# Mutating a minibinder against a DUF1857 domain-containing protein

The target is a DUF1857 domain-containing protein.

Target sequence: MLTISWTRVIDGVDEEARRAPTRDGLWQAMLHKAENPVLYVPAITSSRIVERYPDGFLRESHRGERFLVQRVTPDEAAGVITFRNQDETDLSLIRNEIGTDDEGRLTLTLSITLDEGPTETALSQSEYLRDLDCDFCGTLKAMTAVLRRTALHGRPVAHH

Starting binder sequence: SESELTLTITVTLITPDGDEITPKVELTKKVKDDDDGFSDEEIALAIAIALILVAFVKYEDEQ

Computed backbone of the complex, before any changes:
Amino acid sequence: MLTISWTRVIDGVDEEARRAPTRDGLWQAMLHKAENPVLYVPAITSSRIVERYPDGFLRESHRGERFLVQRVTPDEAAGVITFRNQDETDLSLIRNEIGTDDEGRLTLTLSITLDEGPTETALSQSEYLRDLDCDFCGTLKAMTAVLRRTALHGRPVAHH
Amino acid sequence: SESELTLTITVTLITPDGDEITPKVELTKKVKDDDDGFSDEEIALAIAIALILVAFVKYEDEQ
Repeated sequence: MLTISWTRVIDGVDEEARRAPTRDGLWQAMLHKAENPVLYVPAITSSRIVERYPDGFLRESHRGERFLVQRVTPDEAAGVITFRNQDETDLSLIRNEIGTDDEGRLTLTLSITLDEGPTETALSQSEYLRDLDCDFCGTLKAMTAVLRRTALHGRPVAHH
Repeated sequence: SESELTLTITVTLITPDGDEITPKVELTKKVKDDDDGFSDEEIALAIAIALILVAFVKYEDEQ
């Protein structure tokens, strides 16, 4: 089983605004992104919530040429949102996780976990790791920029 | 008895713009009673993935 993750420190307070996004502010921005990913993730071109459950929702989206169906499960106590792919031929699990570094700064981690079968298939393609790294680093940069603006203004930006 | 081994490689990078990003690679396997470690191929895979991620973690603007 292979897990690849990227972690970035969330800071973005200027001296004229009040300092630092709060954990609650970051969590609310993460929820807003999970429900409205087009505003946050450049690679996602369309999305809709097709069903809601007590613990989350089912989300359809287009990411490049791929159509994705994901079960999304927020866990506020853990500070984690999981995105479980519903295609049984691709059982990948994506996580968005709030954390703190050794200096007490808020962090955001994006990760993907692959089972052994999908891992062998994915790594047999020479460009898979490059495309994955570009996607996740770019997404993390875009999310961090939006989250910093949202934390400074007290709410998510929700426009096309 | 059965146990679970994890190999973790973590790298922290500071871009020229001062951004900090930390790629991490984790391999997990179940092992049996004997102290089977990770094979040379499994270790080489984890290192290769980590090196690829380091090469591509450079800060690039997406549109």

All structures and binding changes described here are computational predictions, not experimental observations.

## 1. F56->Y

F56, on the binder's helix, rests against the target's R130 and D133. With tyrosine here, computed binding is essentially unchanged, and the starting design remains the incumbent, the best design so far. Y56 touches the same pair, so its hydroxyl apparently adds little.

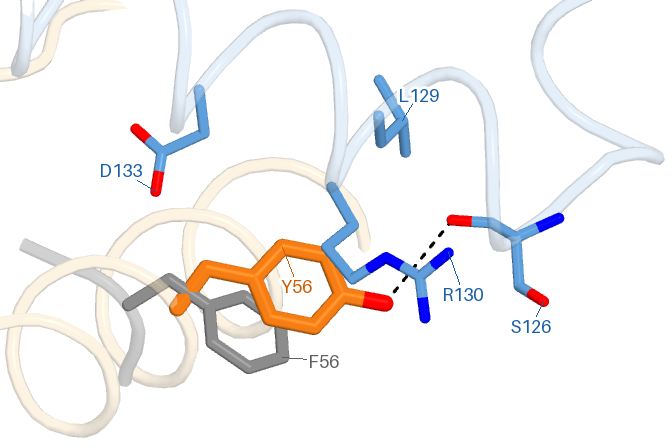
F56->Y beside target S126, L129, R130 and D133, with the old side chain gray, the new one orange and target residues blue. These views use one predicted model apiece and draw its polar contacts as dashes; some don't hold up in repeat predictions, and the text doesn't count them.

## 2. I21->N/D61->F

I21, on the binder's second strand, grazes target W6, T7, C137 and L140, while D61 on its helix forms a salt bridge with target K141. The mutant is predicted to bind far worse and is discarded. It has no reliable pose. Losing a nonpolar side chain, a charge pair or both could be responsible.

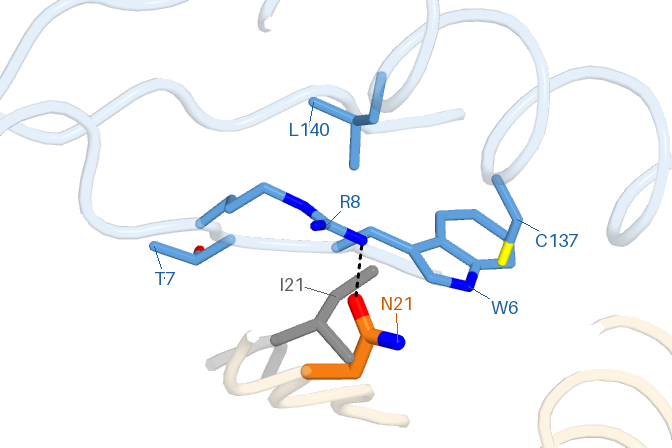
I21->N near target W6, T7, R8, C137 and L140.

## 3. K24->M

Binder K24 pairs with S5 of the target's strand through a backbone hydrogen bond. Methionine leaves predicted binding about level, so the incumbent stays. The bond persists, as expected of a main-chain interaction, and elsewhere binder D19 gains a salt bridge to target R148 without evident benefit.

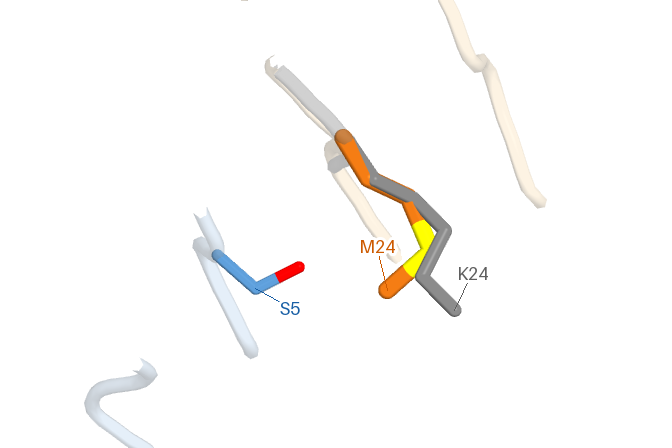
K24->M opposite target S5.

## 4. K24->H/E26->F

The binder's K24 and E26 make backbone hydrogen bonds to target S5 and T3, respectively. Placing rings at both positions is predicted to weaken binding greatly, and neither is kept. The mutant cannot be placed with confidence. Two neighboring rings on one face of the strand might disturb its pairing, but neither mutation is tested alone.

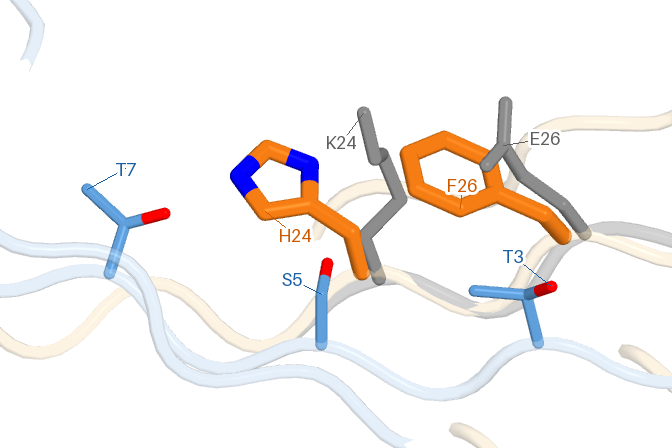
K24->H/E26->F with target T3, S5 and T7.

## 5. V25->I/E62->M

On the binder's strand, V25 brushes target L2 and T3; on its helix, E62 has no lasting target contact. Computed binding goes down, and the mutant is dropped. Its pose is uncertain, and the sparse original contacts do not explain the loss.

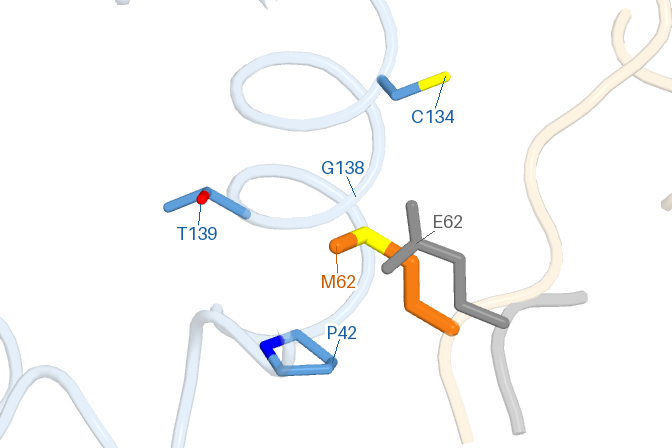
E62->M with target P42, C134, G138 and T139.

## 6. T22->N/E62->L

Binder T22 shares a backbone hydrogen bond with target T7, whereas binder E62 lacks a steady partner. This mutant is predicted to bind worse and is set aside. No dependable pose emerges. Asparagine suits strands less well than threonine, which may matter, although the loss of E62 is common to this mutant and the previous one.

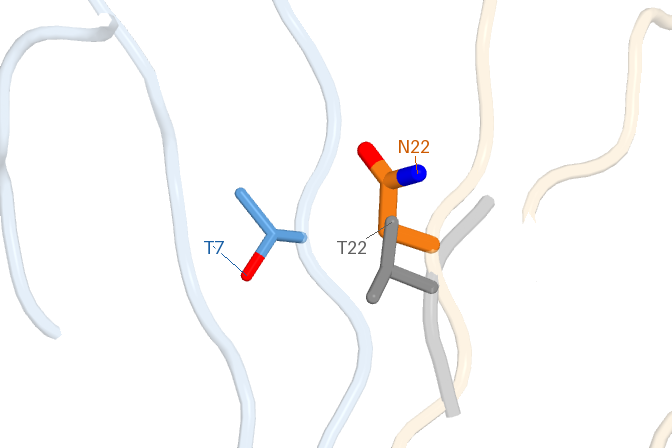
T22->N opposite target T7.

## 7. K24->R

Arginine preserves the positive charge of binder K24, the backbone partner of target S5. Predicted binding hardly moves, and lysine is retained. R24 makes the same hydrogen bond, again suggesting that the main chain does the work here.

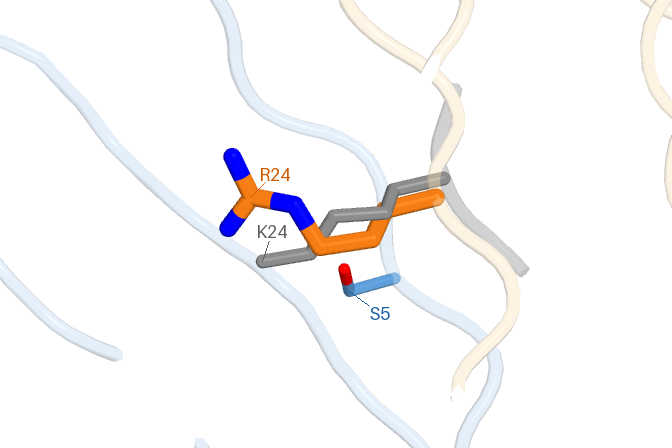
K24->R beside target S5.

## 8. Y59->D/E60->Y

Near the end of the binder's helix, Y59 makes no steady target contact and E60 only skims target K141. The mutant is predicted to bind about as well as the incumbent and is not adopted. D59 forms a salt bridge with target R130, and Y60 lies against target C137, G138 and K141. Binder E20 loses its salt bridge to target R105, possibly offsetting these gains.

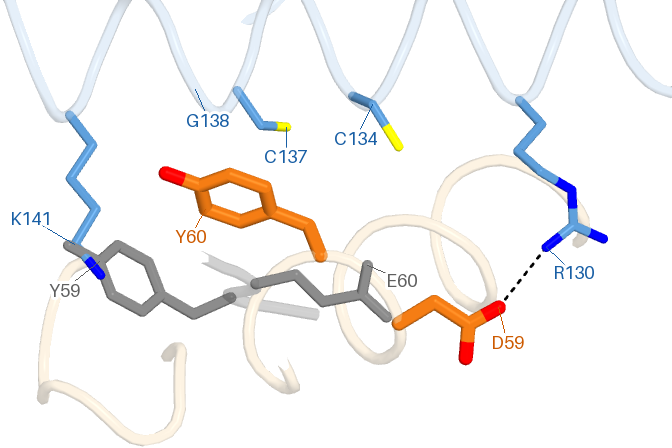
Y59->D/E60->Y near target R130, C137, G138 and K141, with the old binder overlaid on the new pose.

## 9. P23->I

P23 sits within the binder's pairing strand, in marginal contact with target S5 and W6. Isoleucine is predicted to strengthen binding greatly, and this mutant becomes the incumbent. I23 packs against target W6. Its branched, nonpolar side chain probably covers the indole ring better, and replacing proline, which lacks a backbone NH, may also make the strand more regular.

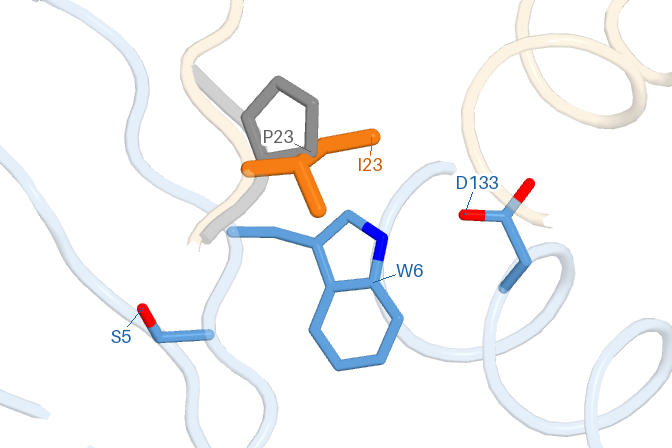
P23->I with target S5, W6 and D133.

## 10. F56->N

In the new incumbent, binder F56 contacts target L129, R130 and D133. Asparagine makes little difference to computed binding and is not carried forward. N56 still reaches R130 and D133 but not L129, and binder L53 loses contact with target W6. An aromatic ring seems dispensable here.

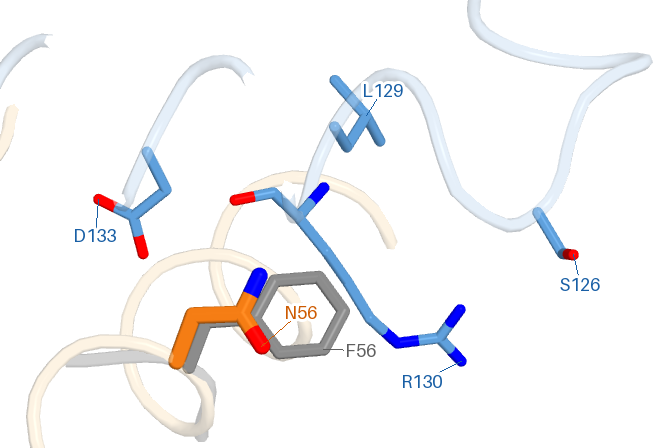
F56->N near target S126, L129, R130 and D133.

## 11. D17->K/V57->A

D17, in a binder loop, has no persistent target contact, and V57 on the binder's helix lightly touches target D133 and C137. Predicted binding is about the same, leaving the incumbent in place. The binder takes a different pose, in which neither new residue steadily engages the target, so the contacts explain little.

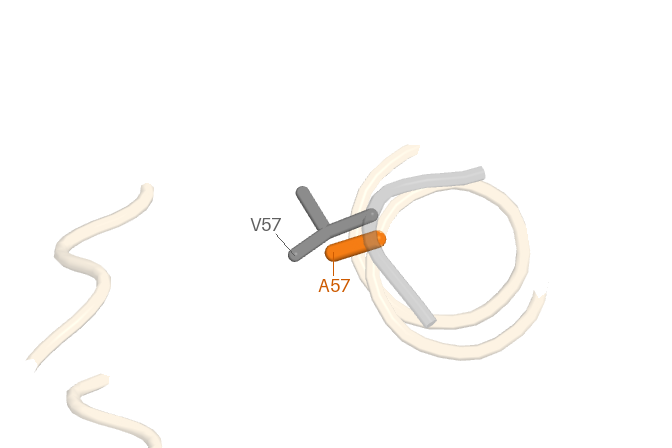
V57->A, with the old binder overlaid on the new pose and no target residue close enough to draw.

## 12. K24->R/E26->D

Both mutations conserve charge, at binder positions whose backbones pair with target S5 and T3. Computed binding holds steady, and the incumbent stands. Both hydrogen bonds survive, suggesting that the pairing tolerates modest changes in side-chain length.

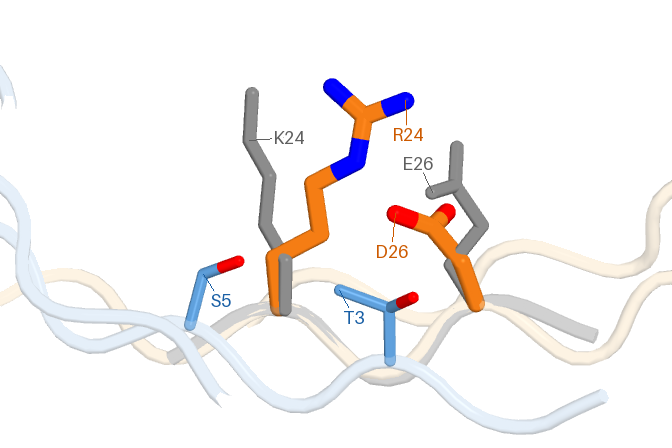
K24->R/E26->D opposite target S5 and T3.

## 13. K24->T

Threonine puts a short, neutral side chain in place of binder K24, which pairs with target S5. Binding is predicted to stay much the same, so lysine remains. The backbone bond is intact, and as with methionine, the positive charge appears unnecessary.

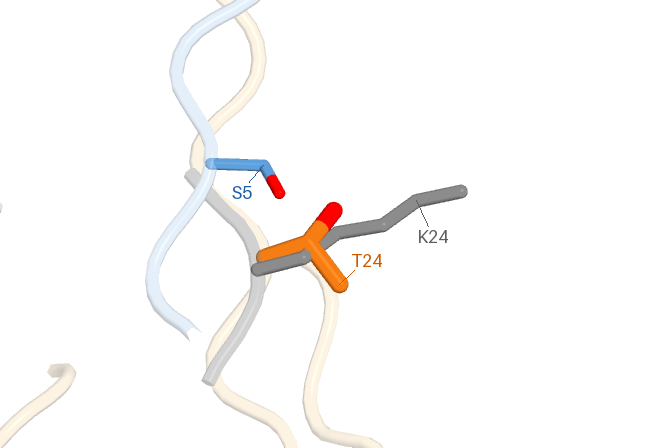
K24->T beside target S5.

## 14. T28->S

Binder T28 both packs against target M1 and hydrogen-bonds to its backbone. Serine is roughly neutral for predicted binding and is not kept. S28 retains the bond but loses the packing, implying that threonine's methyl group contributes little.

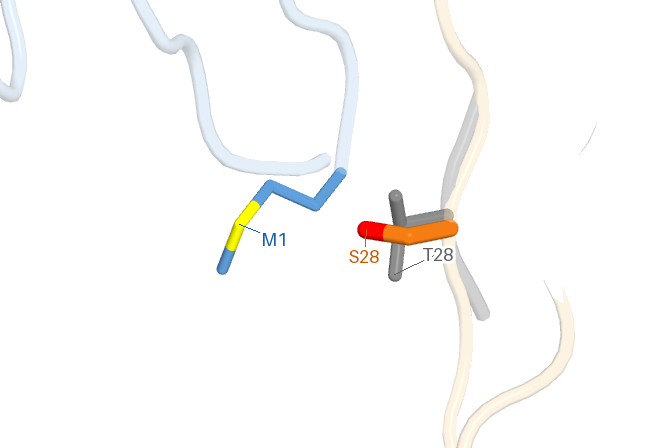
T28->S next to target M1.

## 15. I21->K/F56->M

In the incumbent, I21 leans on target R8, and F56 on target L129, R130 and D133. Computed binding shows no clear change, and the incumbent is retained. The pose differs, with neither K21 nor M56 in steady contact. The rearrangement may compensate, so this says little about what the earlier pose tolerates.

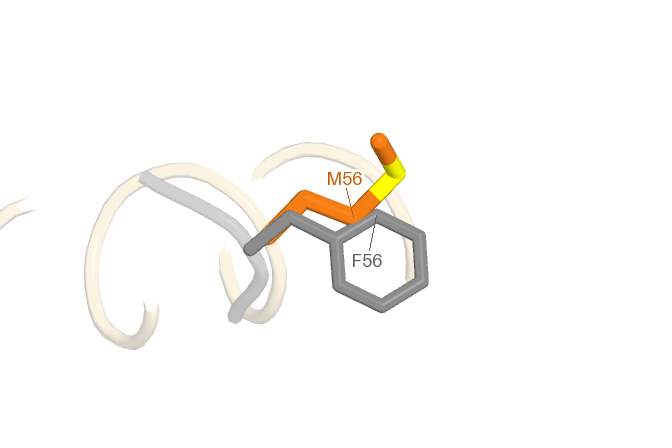
F56->M, with the old binder superimposed on the new pose and no target residue within drawing range.

## 16. E26->T/F56->D

Binder E26 pairs with the backbone of target T3, while binder F56 covers target L129, R130 and D133. The mutant is predicted to bind comparably and is not adopted. T26 keeps the hydrogen bond. D56 lies against the likewise negative D133, and binder L53 parts from target W6. Any repulsion may be small, or balanced by threonine's preference for strands.

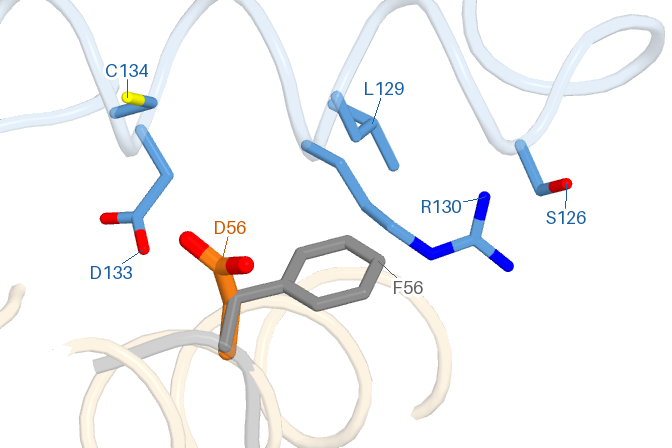
F56->D near target L129, R130, D133 and C134.

## 17. F56->Q

Glutamine replaces the ring of binder F56, which meets target L129, R130 and D133. Predicted binding is again similar, and phenylalanine stays. Q56 keeps the R130 and D133 contacts, while binder D19 stops packing against target R8. A polar amide plausibly suits this charged patch about as well as a ring does.

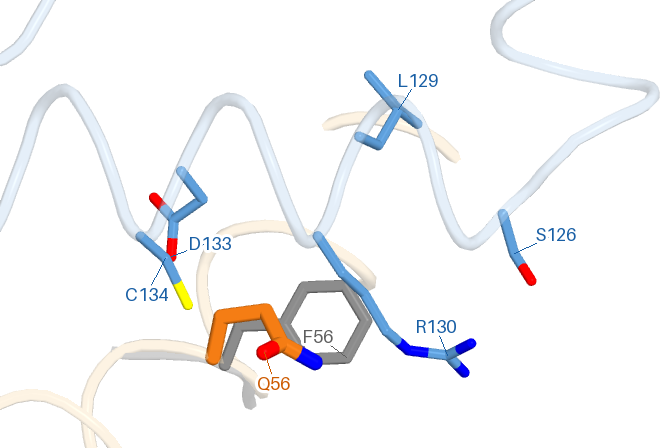
F56->Q beside target L129, R130, D133 and C134.

## 18. L45->R/E60->R

On the binder's helix, L45 packs against target L123 and E60 just reaches target C134. Computed binding goes up, and the mutant becomes the incumbent. R45 still contacts L123, presumably through its aliphatic stem, and R60 forms a salt bridge with target D133, against which binder L53 no longer packs. The new charge pair is a plausible cause, but neither mutation is isolated.

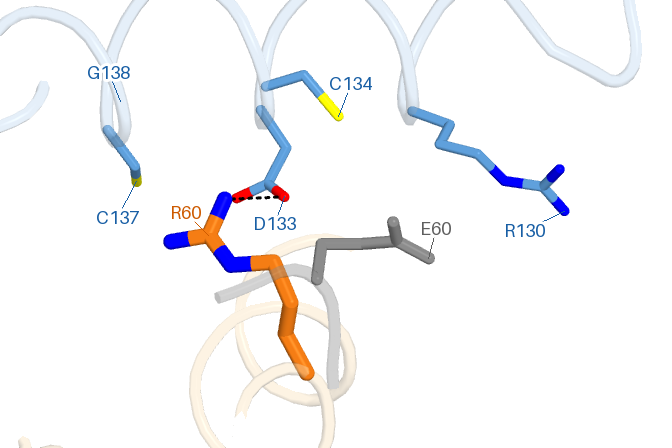
E60->R with target R130, D133, C134, C137 and G138.

## What the target wants from a binder

The best design carries P23->I/L45->R/E60->R. It is predicted to bind far better than the starting design, and its interface is modelled with confidence.

Final binder sequence: SESELTLTITVTLITPDGDEITIKVELTKKVKDDDDGFSDEEIARAIAIALILVAFVKYRDEQ

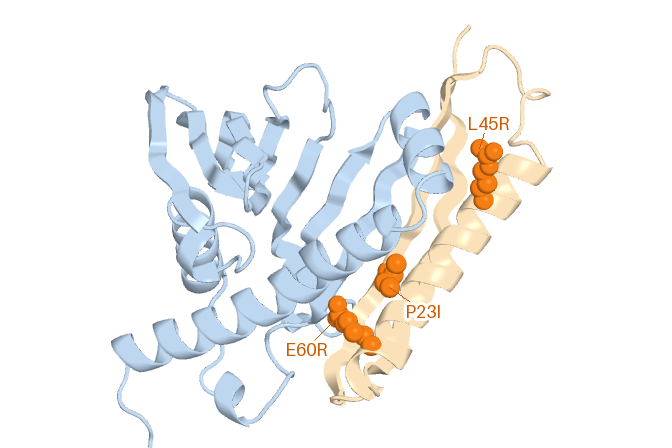
The final complex, with the target pale blue, the binder pale orange and side chains that differ from the start as orange spheres.

The predictions favor a binder strand paired with the target's N-terminal strand, with backbone hydrogen bonds from binder positions 22, 24, 26 and 28 to target T7, S5, T3 and M1. Positions 24, 26 and 28 each accept more than one side chain. The clearest preference is for nonpolar isoleucine over proline at binder position 23, against target W6.

Nonpolar packing surrounds this contact: binder I21 and L53 also meet target W6, L53 reaches target I4, L27 covers target L2, and I49 and I52 lie on the target's helical L123/L129 patch. Most of these binder positions are never mutated, so their importance is inferred from the model alone.

Complementary charges complete the interface, with binder D17, D19 and R60 paired to target K141, R8 and D133, respectively. Arginines at binder positions 45 and 60 are favored as a pair, while position 56 accepts aromatic or polar side chains.

The combinations to avoid are I21->N/D61->F and K24->H/E26->F, which bring large predicted losses, followed by V25->I/E62->M and T22->N/E62->L. Each alters the pairing strand, though no single mutation can be blamed.